The target was a type II toxin-antitoxin system RelE/ParE family toxin from Treponema.

Target sequence: MAYKVILSPEAINDIQNIYDYIAYEKQSVINAEAQLSRLQKEITQLDTLPNAFRLYPKEPWHSRGLRYFPIDNYLIFYTVDENNQTVNVLRVIGGQMDLSQIWK

Starting nanobody, numbered sequentially along the chain: QVQLQESGGGLVQAGGSLRLSCAASGSISRFFLVGWYRQAPGKEREFVAGITLFGSTYYADSVKGRFTISRDNDTVYLQMNSLKPEDTAVYYCAADLGVNRWEPSDFAYWGQGTQVTVSS

Predicted complex (target, then binder):
Amino acid sequence: MAYKVILSPEAINDIQNIYDYIAYEKQSVINAEAQLSRLQKEITQLDTLPNAFRLYPKEPWHSRGLRYFPIDNYLIFYTVDENNQTVNVLRVIGGQMDLSQIWK
Amino acid sequence: QVQLQESGGGLVQAGGSLRLSCAASGSISRFFLVGWYRQAPGKEREFVAGITLFGSTYYADSVKGRFTISRDNDTVYLQMNSLKPEDTAVYYCAADLGVNRWEPSDFAYWGQGTQVTVSS
């Protein structure tokens, strides 16, 4: 019944950049590790809640099933493949970023 | 195409140690899950140890306390201590972009395997 949750290469890079920012620019490895732990927990929960979060409102992404939800200062963007029972996490984006540039 | 390469296998006496390494043709850090699996003749491939990109580690009960999985920037390691004859198997490195499944069928990328033989 649970879906396999998959991270795209872009989502992995997004998460690595979040870690690097907190650990090195903000000089707090402890906070960086805590942030990653919270991200992992929330992303993993999509295995049982694949359709729980709202669709992104702009086309073509709305019709393509792009979903998203917030955690801390970030938005997790993902799609659901019902045929393969997978959740594809596409991006993990800071809330200050211009979403129209990311989702053209 | 991503290729995984294991190294460090060999023949060792019971009670001895070996350290296996797994590298990817690109970077191993592109994968969220990296695991070690093993297969003895006539048996199914079984999970040994796994590590996530975030550093969380997981072990099969049969190896807890004896094996340690770790990683640096480019390589995932399996330190195997206190080896027993029942640890004899081909050891495979596997990698995947998934976050929550450790079954062999869930992994997209596999190495060719390295033989570990523990003699009594």

All structures and binding effects here were predicted from computer models of the interface, and none was measured.

The first mutant put arginine in place of the nanobody's Leu97, in CDR3, and the predicted result was a large gain in binding. Leucine had made a backbone-to-backbone hydrogen bond with target Leu7. Arginine kept it, bonded further to that backbone and lay against target Ile6, Pro9 and Ile12. Its long aliphatic stem and polar tip probably suited this mixed surface. Although the binder's Asn100 lost its hydrogen bond to target Asp47, this mutant became the parent sequence.

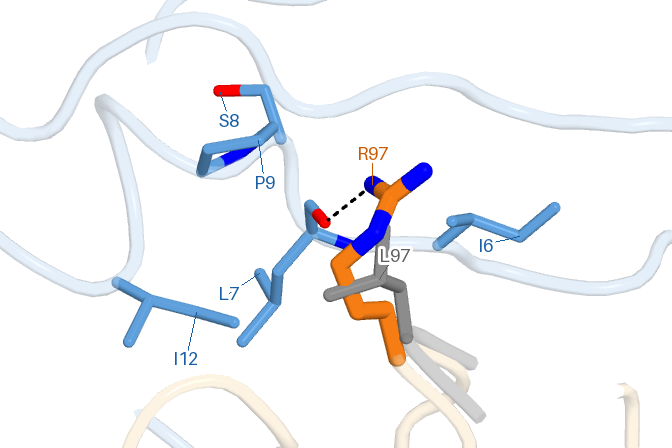
Arginine (orange) in place of Leu97 (gray), with target Ile6, Leu7, Ser8, Pro9 and Ile12 in blue. In every panel, a dashed line is a polar contact in that particular model; the text counts only contacts that most of the models share.

With glutamate in place of Asp96, next door, the modelled binder underperformed the parent sequence. Either acid formed a salt bridge with target Lys4, so the contacts did not explain the loss. The extra methylene may have fitted the loop less comfortably.

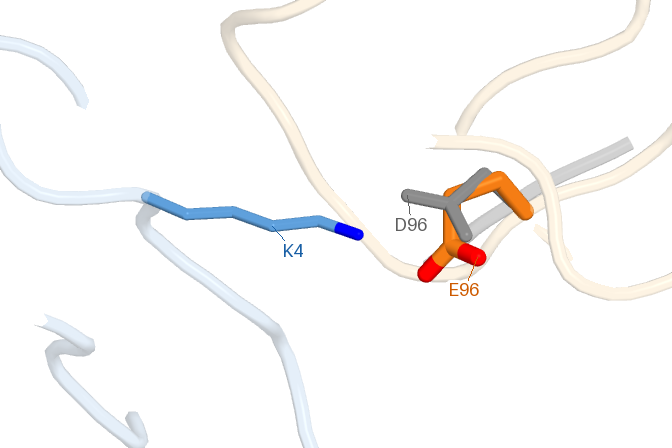
Glutamate in place of Asp96, with target Lys4.

Leucine in place of Phe32, in CDR1, loosened predicted binding. The ring had rested against target Leu7 and Gln40, whereas leucine found no lasting partner. The binder's Ile28, Arg30 and Phe31 picked up target Pro9, Gln16 and Ile12, respectively, but apparently could not make up for the broad aromatic face.

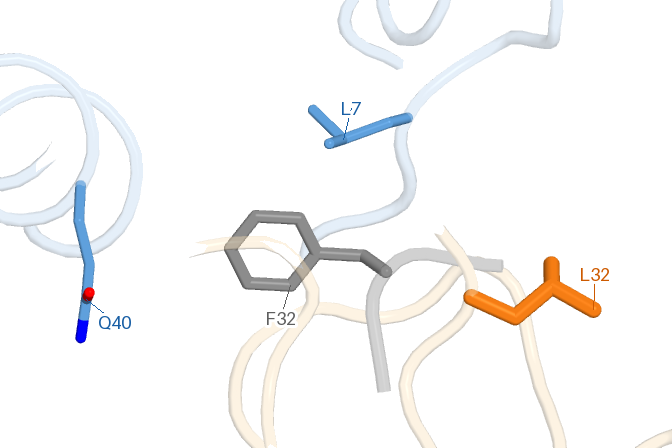
Leucine in place of Phe32, with target Leu7 and Gln40.

For serine in place of Asn100, in CDR3, the expected binding was far weaker than the parent's. Asparagine had only grazed target Thr44 and Asp47, yet the serine mutant could not be placed on the target with confidence. Such light contacts hardly accounted for this; perhaps the asparagine helped shape the loop.

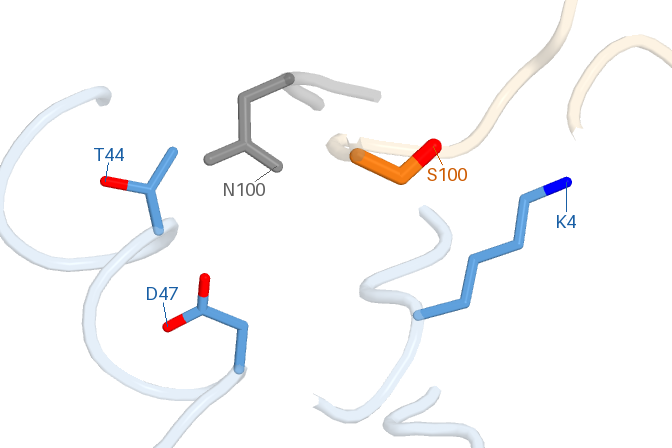
Serine in place of Asn100, with target Lys4, Thr44 and Asp47.

Asparagine in place of Arg97 badly impaired modelled binding. The main-chain pairing with target Leu7 survived, as did contact with Ile12, but Ile6, Pro9 and the additional bond to the Leu7 backbone were lost. Like the original leucine, asparagine was probably too short to span this patch.

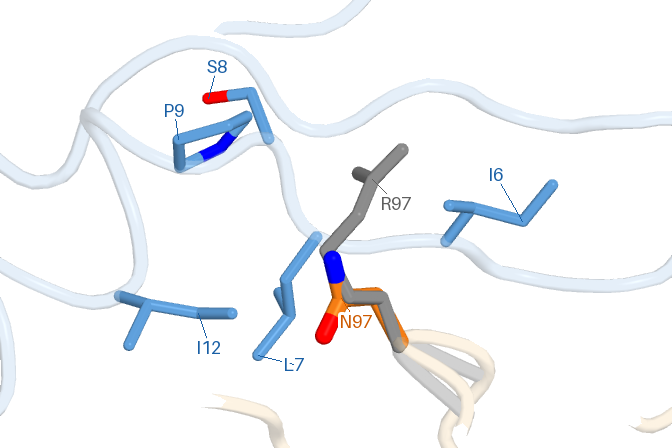
Asparagine in place of Arg97, with target Ile6, Leu7, Ser8, Pro9 and Ile12.

The prediction for isoleucine in place of Gly98, also in CDR3, was essentially no difference. Glycine had skimmed the target strand from Lys4 to Ile6. Isoleucine settled against Lys4 and Ile6, but the binder's Asp96 lost its salt bridge to that lysine. The effects may have cancelled, and the parent kept glycine.

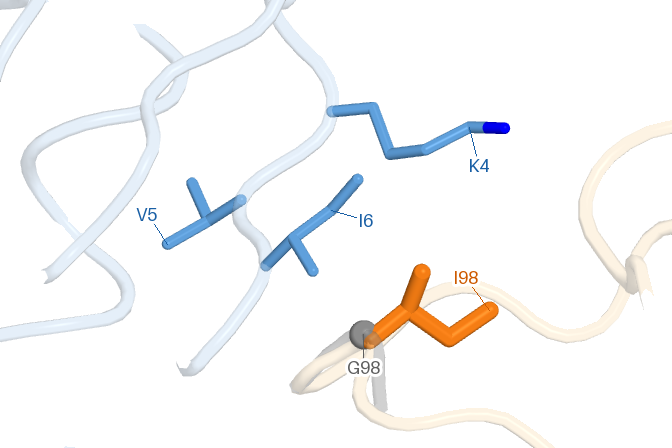
Isoleucine in place of Gly98, with target Lys4, Val5 and Ile6.

With glutamate in place of Arg101, further along CDR3, the binder fell far behind the parent in the prediction. Arginine had hydrogen-bonded to the backbone of target Ala2 and lain along Lys4, which glutamate merely brushed. A carboxylate cannot donate to a backbone carbonyl, so reach and hydrogen-bond donation seemed to matter more than a charge complementary to the lysine.

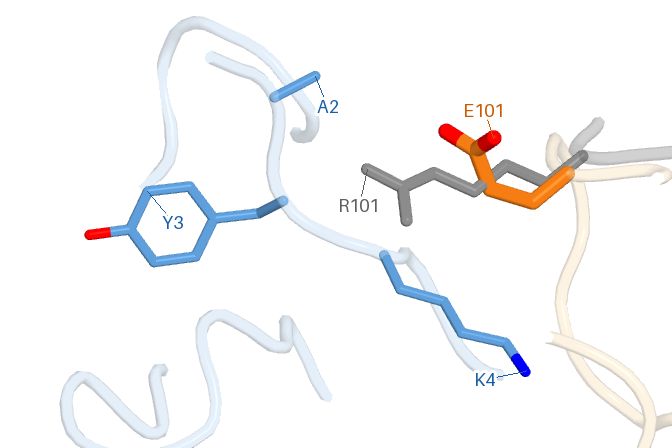
Glutamate in place of Arg101, with target Ala2, Tyr3 and Lys4.

Serine in place of Gly98 weakened computed binding. It made contact with target Lys4, which glycine had only approached, but lacked isoleucine's contact with target Ile6. Possibly a side chain here carried a cost that only a larger hydrophobic group could repay.

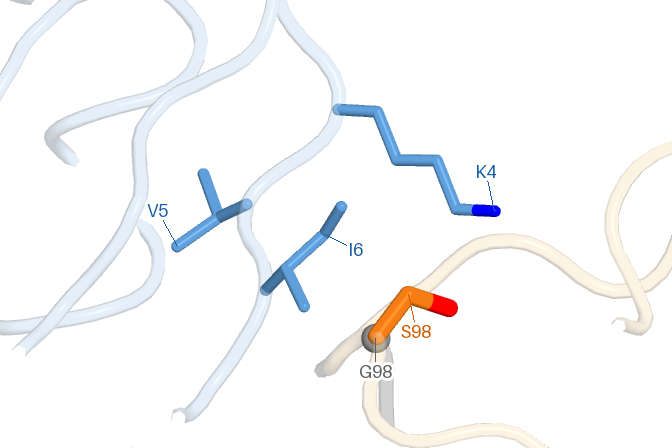
Serine in place of Gly98, with target Lys4, Val5 and Ile6.

For phenylalanine in place of Tyr58, in CDR2, expected binding was on par with the parent's. Tyrosine's glancing contact with target Gln40 disappeared, and the binder's Phe54 also came off that glutamine. The hydroxyl seemed to contribute little, and the change was not kept.

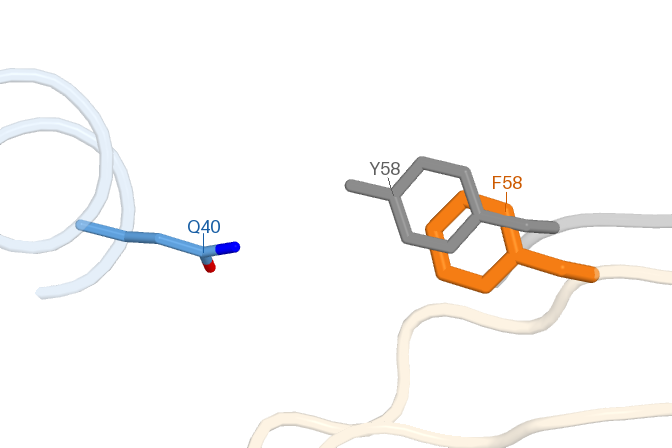
Phenylalanine in place of Tyr58, with target Gln40.

Threonine in place of Val99, in CDR3, reduced predicted binding. Valine had paired its backbone with target Val5 and nestled against Val5, Leu7 and Thr44. Threonine retained the pairing and the Leu7 contact, and hydrogen-bonded to Thr44, but no longer packed against Val5. In this largely nonpolar niche, a methyl was apparently worth more than a hydroxyl.

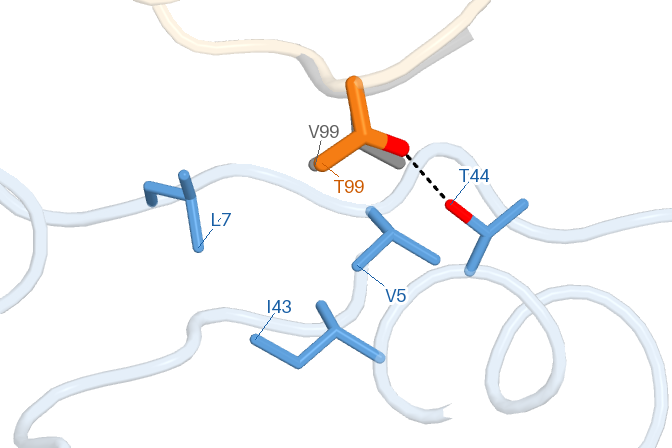
Threonine in place of Val99, with target Val5, Leu7, Ile43 and Thr44.

Phenylalanine in place of Leu53, in CDR2, came out as a large predicted loss. Leucine had leaned on Gln16 in a target helix, and the ring reached Ile12 as well. The added contact did not explain the result, though a bulky, rigid ring may have been hard to accommodate.

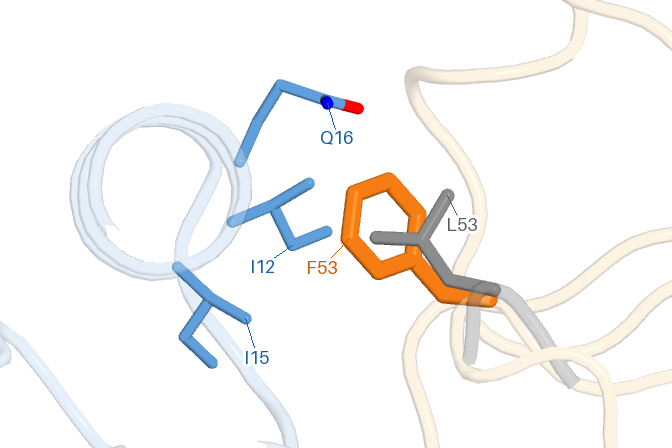
Phenylalanine in place of Leu53, with target Ile12, Ile15 and Gln16.

With tyrosine in place of the neighbouring Phe54, the modelled binder outperformed the parent. Phenylalanine had touched target Ile15, Leu36 and Gln40. Tyrosine stayed on Leu36 but traded the others for target Tyr19, while the backbone of the binder's Val99 gained a hydrogen bond to Gln40. The aromatic contact, the new bond or both may have helped. This mutant, carrying Arg97 and Tyr54, became the parent sequence.

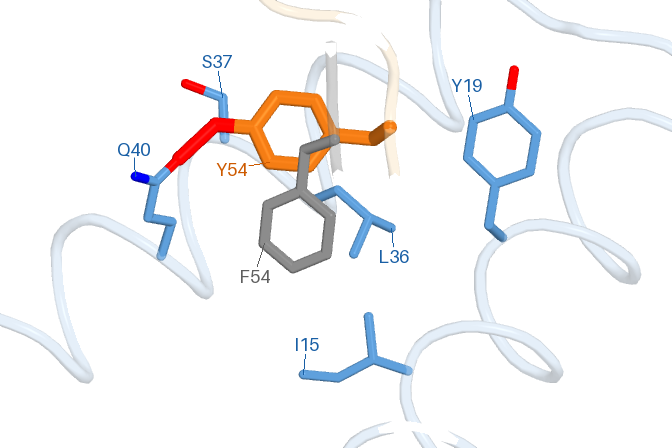
Tyrosine in place of Phe54, with target Ile15, Tyr19, Leu36, Ser37 and Gln40.

Aspartate in place of Tyr54 sharply loosened predicted binding. It still touched target Leu36 and hydrogen-bonded to Ser37, but lost Tyr19. A small, charged group was presumably a poor substitute for either aromatic ring on this hydrophobic surface.

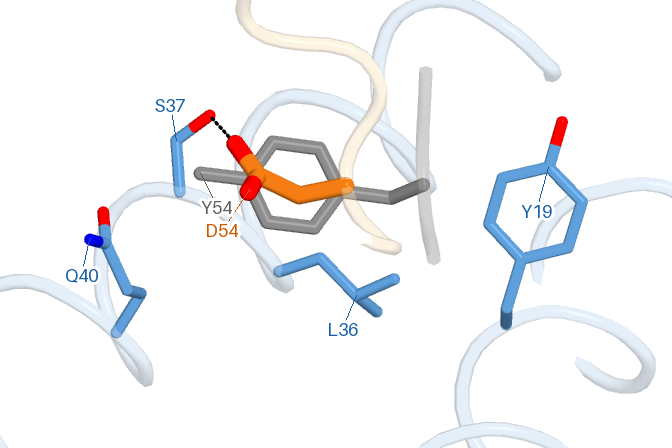
Aspartate in place of Tyr54, with target Tyr19, Leu36, Ser37 and Gln40.

For glycine in place of Asp96, expected binding was weaker than the parent's. This position's salt bridge to target Lys4 vanished, and the binder's Asp106 took it over at the expense of its own backbone hydrogen bond to the lysine. Together with the glutamate result, this suggested that aspartate's geometry mattered beyond simply supplying a charge.

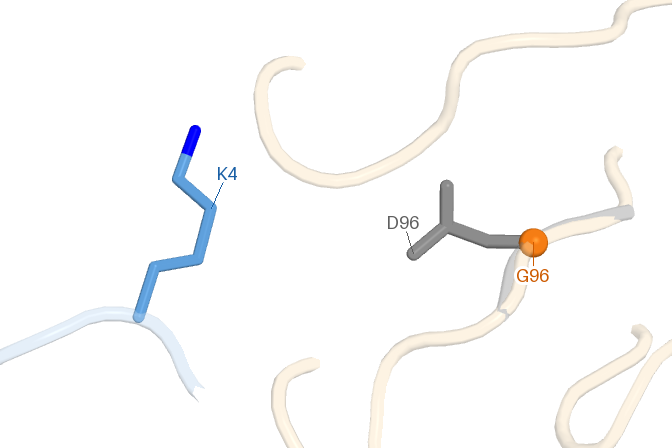
Glycine in place of Asp96, with target Lys4.

Tyrosine in place of Arg30, in CDR1, left modelled binding about where it was. Each side chain only grazed target Ile12, as would fit a peripheral position. The binder's Leu53, which had eased away from target Gln16 in the current parent, settled back against it, but the change was not carried forward.

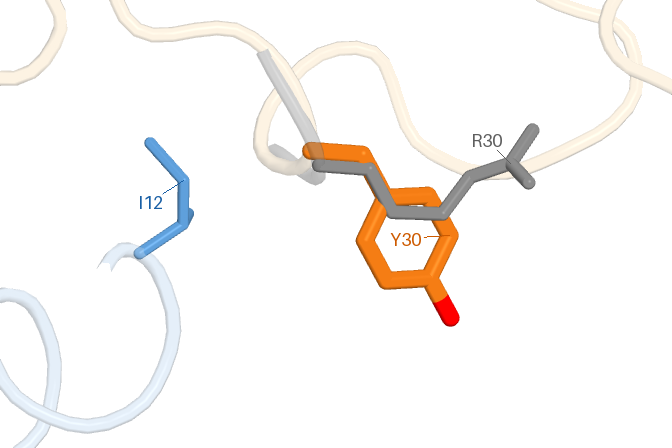
Tyrosine in place of Arg30, with target Ile12.

The prediction for glycine in place of Leu53 was a large loss. Leucine had sat lightly against target Ile12, Ile15 and Gln16, whereas glycine made no lasting contact and the interface rearranged. The binder's Phe31 moved onto target Ile15, Gln16 and Leu36, its Phe32 left Leu7 and Gln40, and its Tyr54 left Tyr19. Since phenylalanine also fared badly, leucine may have been a well-sized spacer that positioned the surrounding rings.

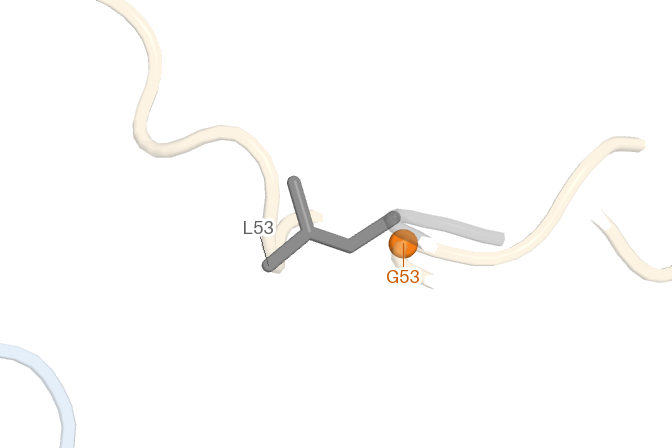
Glycine in place of Leu53, with the old binder laid onto the new pose and no target residue close enough to draw.

The best design overall carried arginine in place of Leu97 and tyrosine in place of Phe54. It was predicted to bind far better than the starting nanobody, with moderate confidence in the modelled interface.

Final sequence: QVQLQESGGGLVQAGGSLRLSCAASGSISRFFLVGWYRQAPGKEREFVAGITLYGSTYYADSVKGRFTISRDNDTVYLQMNSLKPEDTAVYYCAADRGVNRWEPSDFAYWGQGTQVTVSS

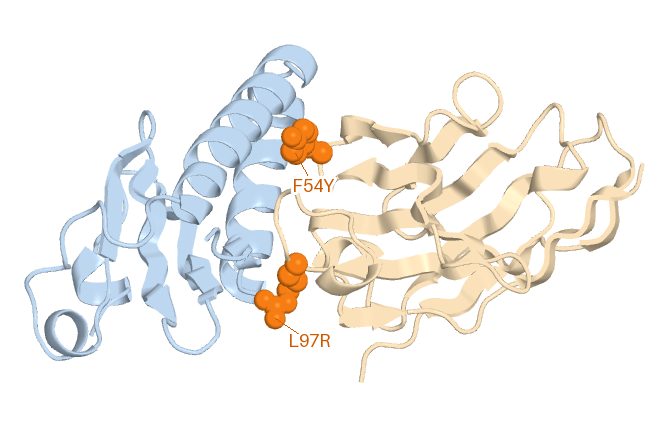
The final complex, with the target pale blue, the binder pale orange, and Tyr54 and Arg97 as orange spheres.

The predictions favored a binder whose CDR3 paired its backbone with target Val5 and Leu7 through positions 97 and 99. That loop did best with a long arginine at 97 across target Ile6, Pro9 and Ile12, a nonpolar valine at 99, and asparagine at 100. Around target Lys4, it needed the short acid Asp96 and the long, basic Arg101. The other loops contributed aromatic rings, Phe32 against target Leu7 and Gln40 and Tyr54 against target Tyr19 and Leu36, with a medium-sized leucine at 53.

Binder positions 30 and 58 tolerated the changes tried, and 98 accepted isoleucine but not serine. The models argued against shortening 32, 97 or 100, replacing Asp96, putting a hydroxyl at 99 or an acid at 54 or 101, and making 53 either much larger or much smaller.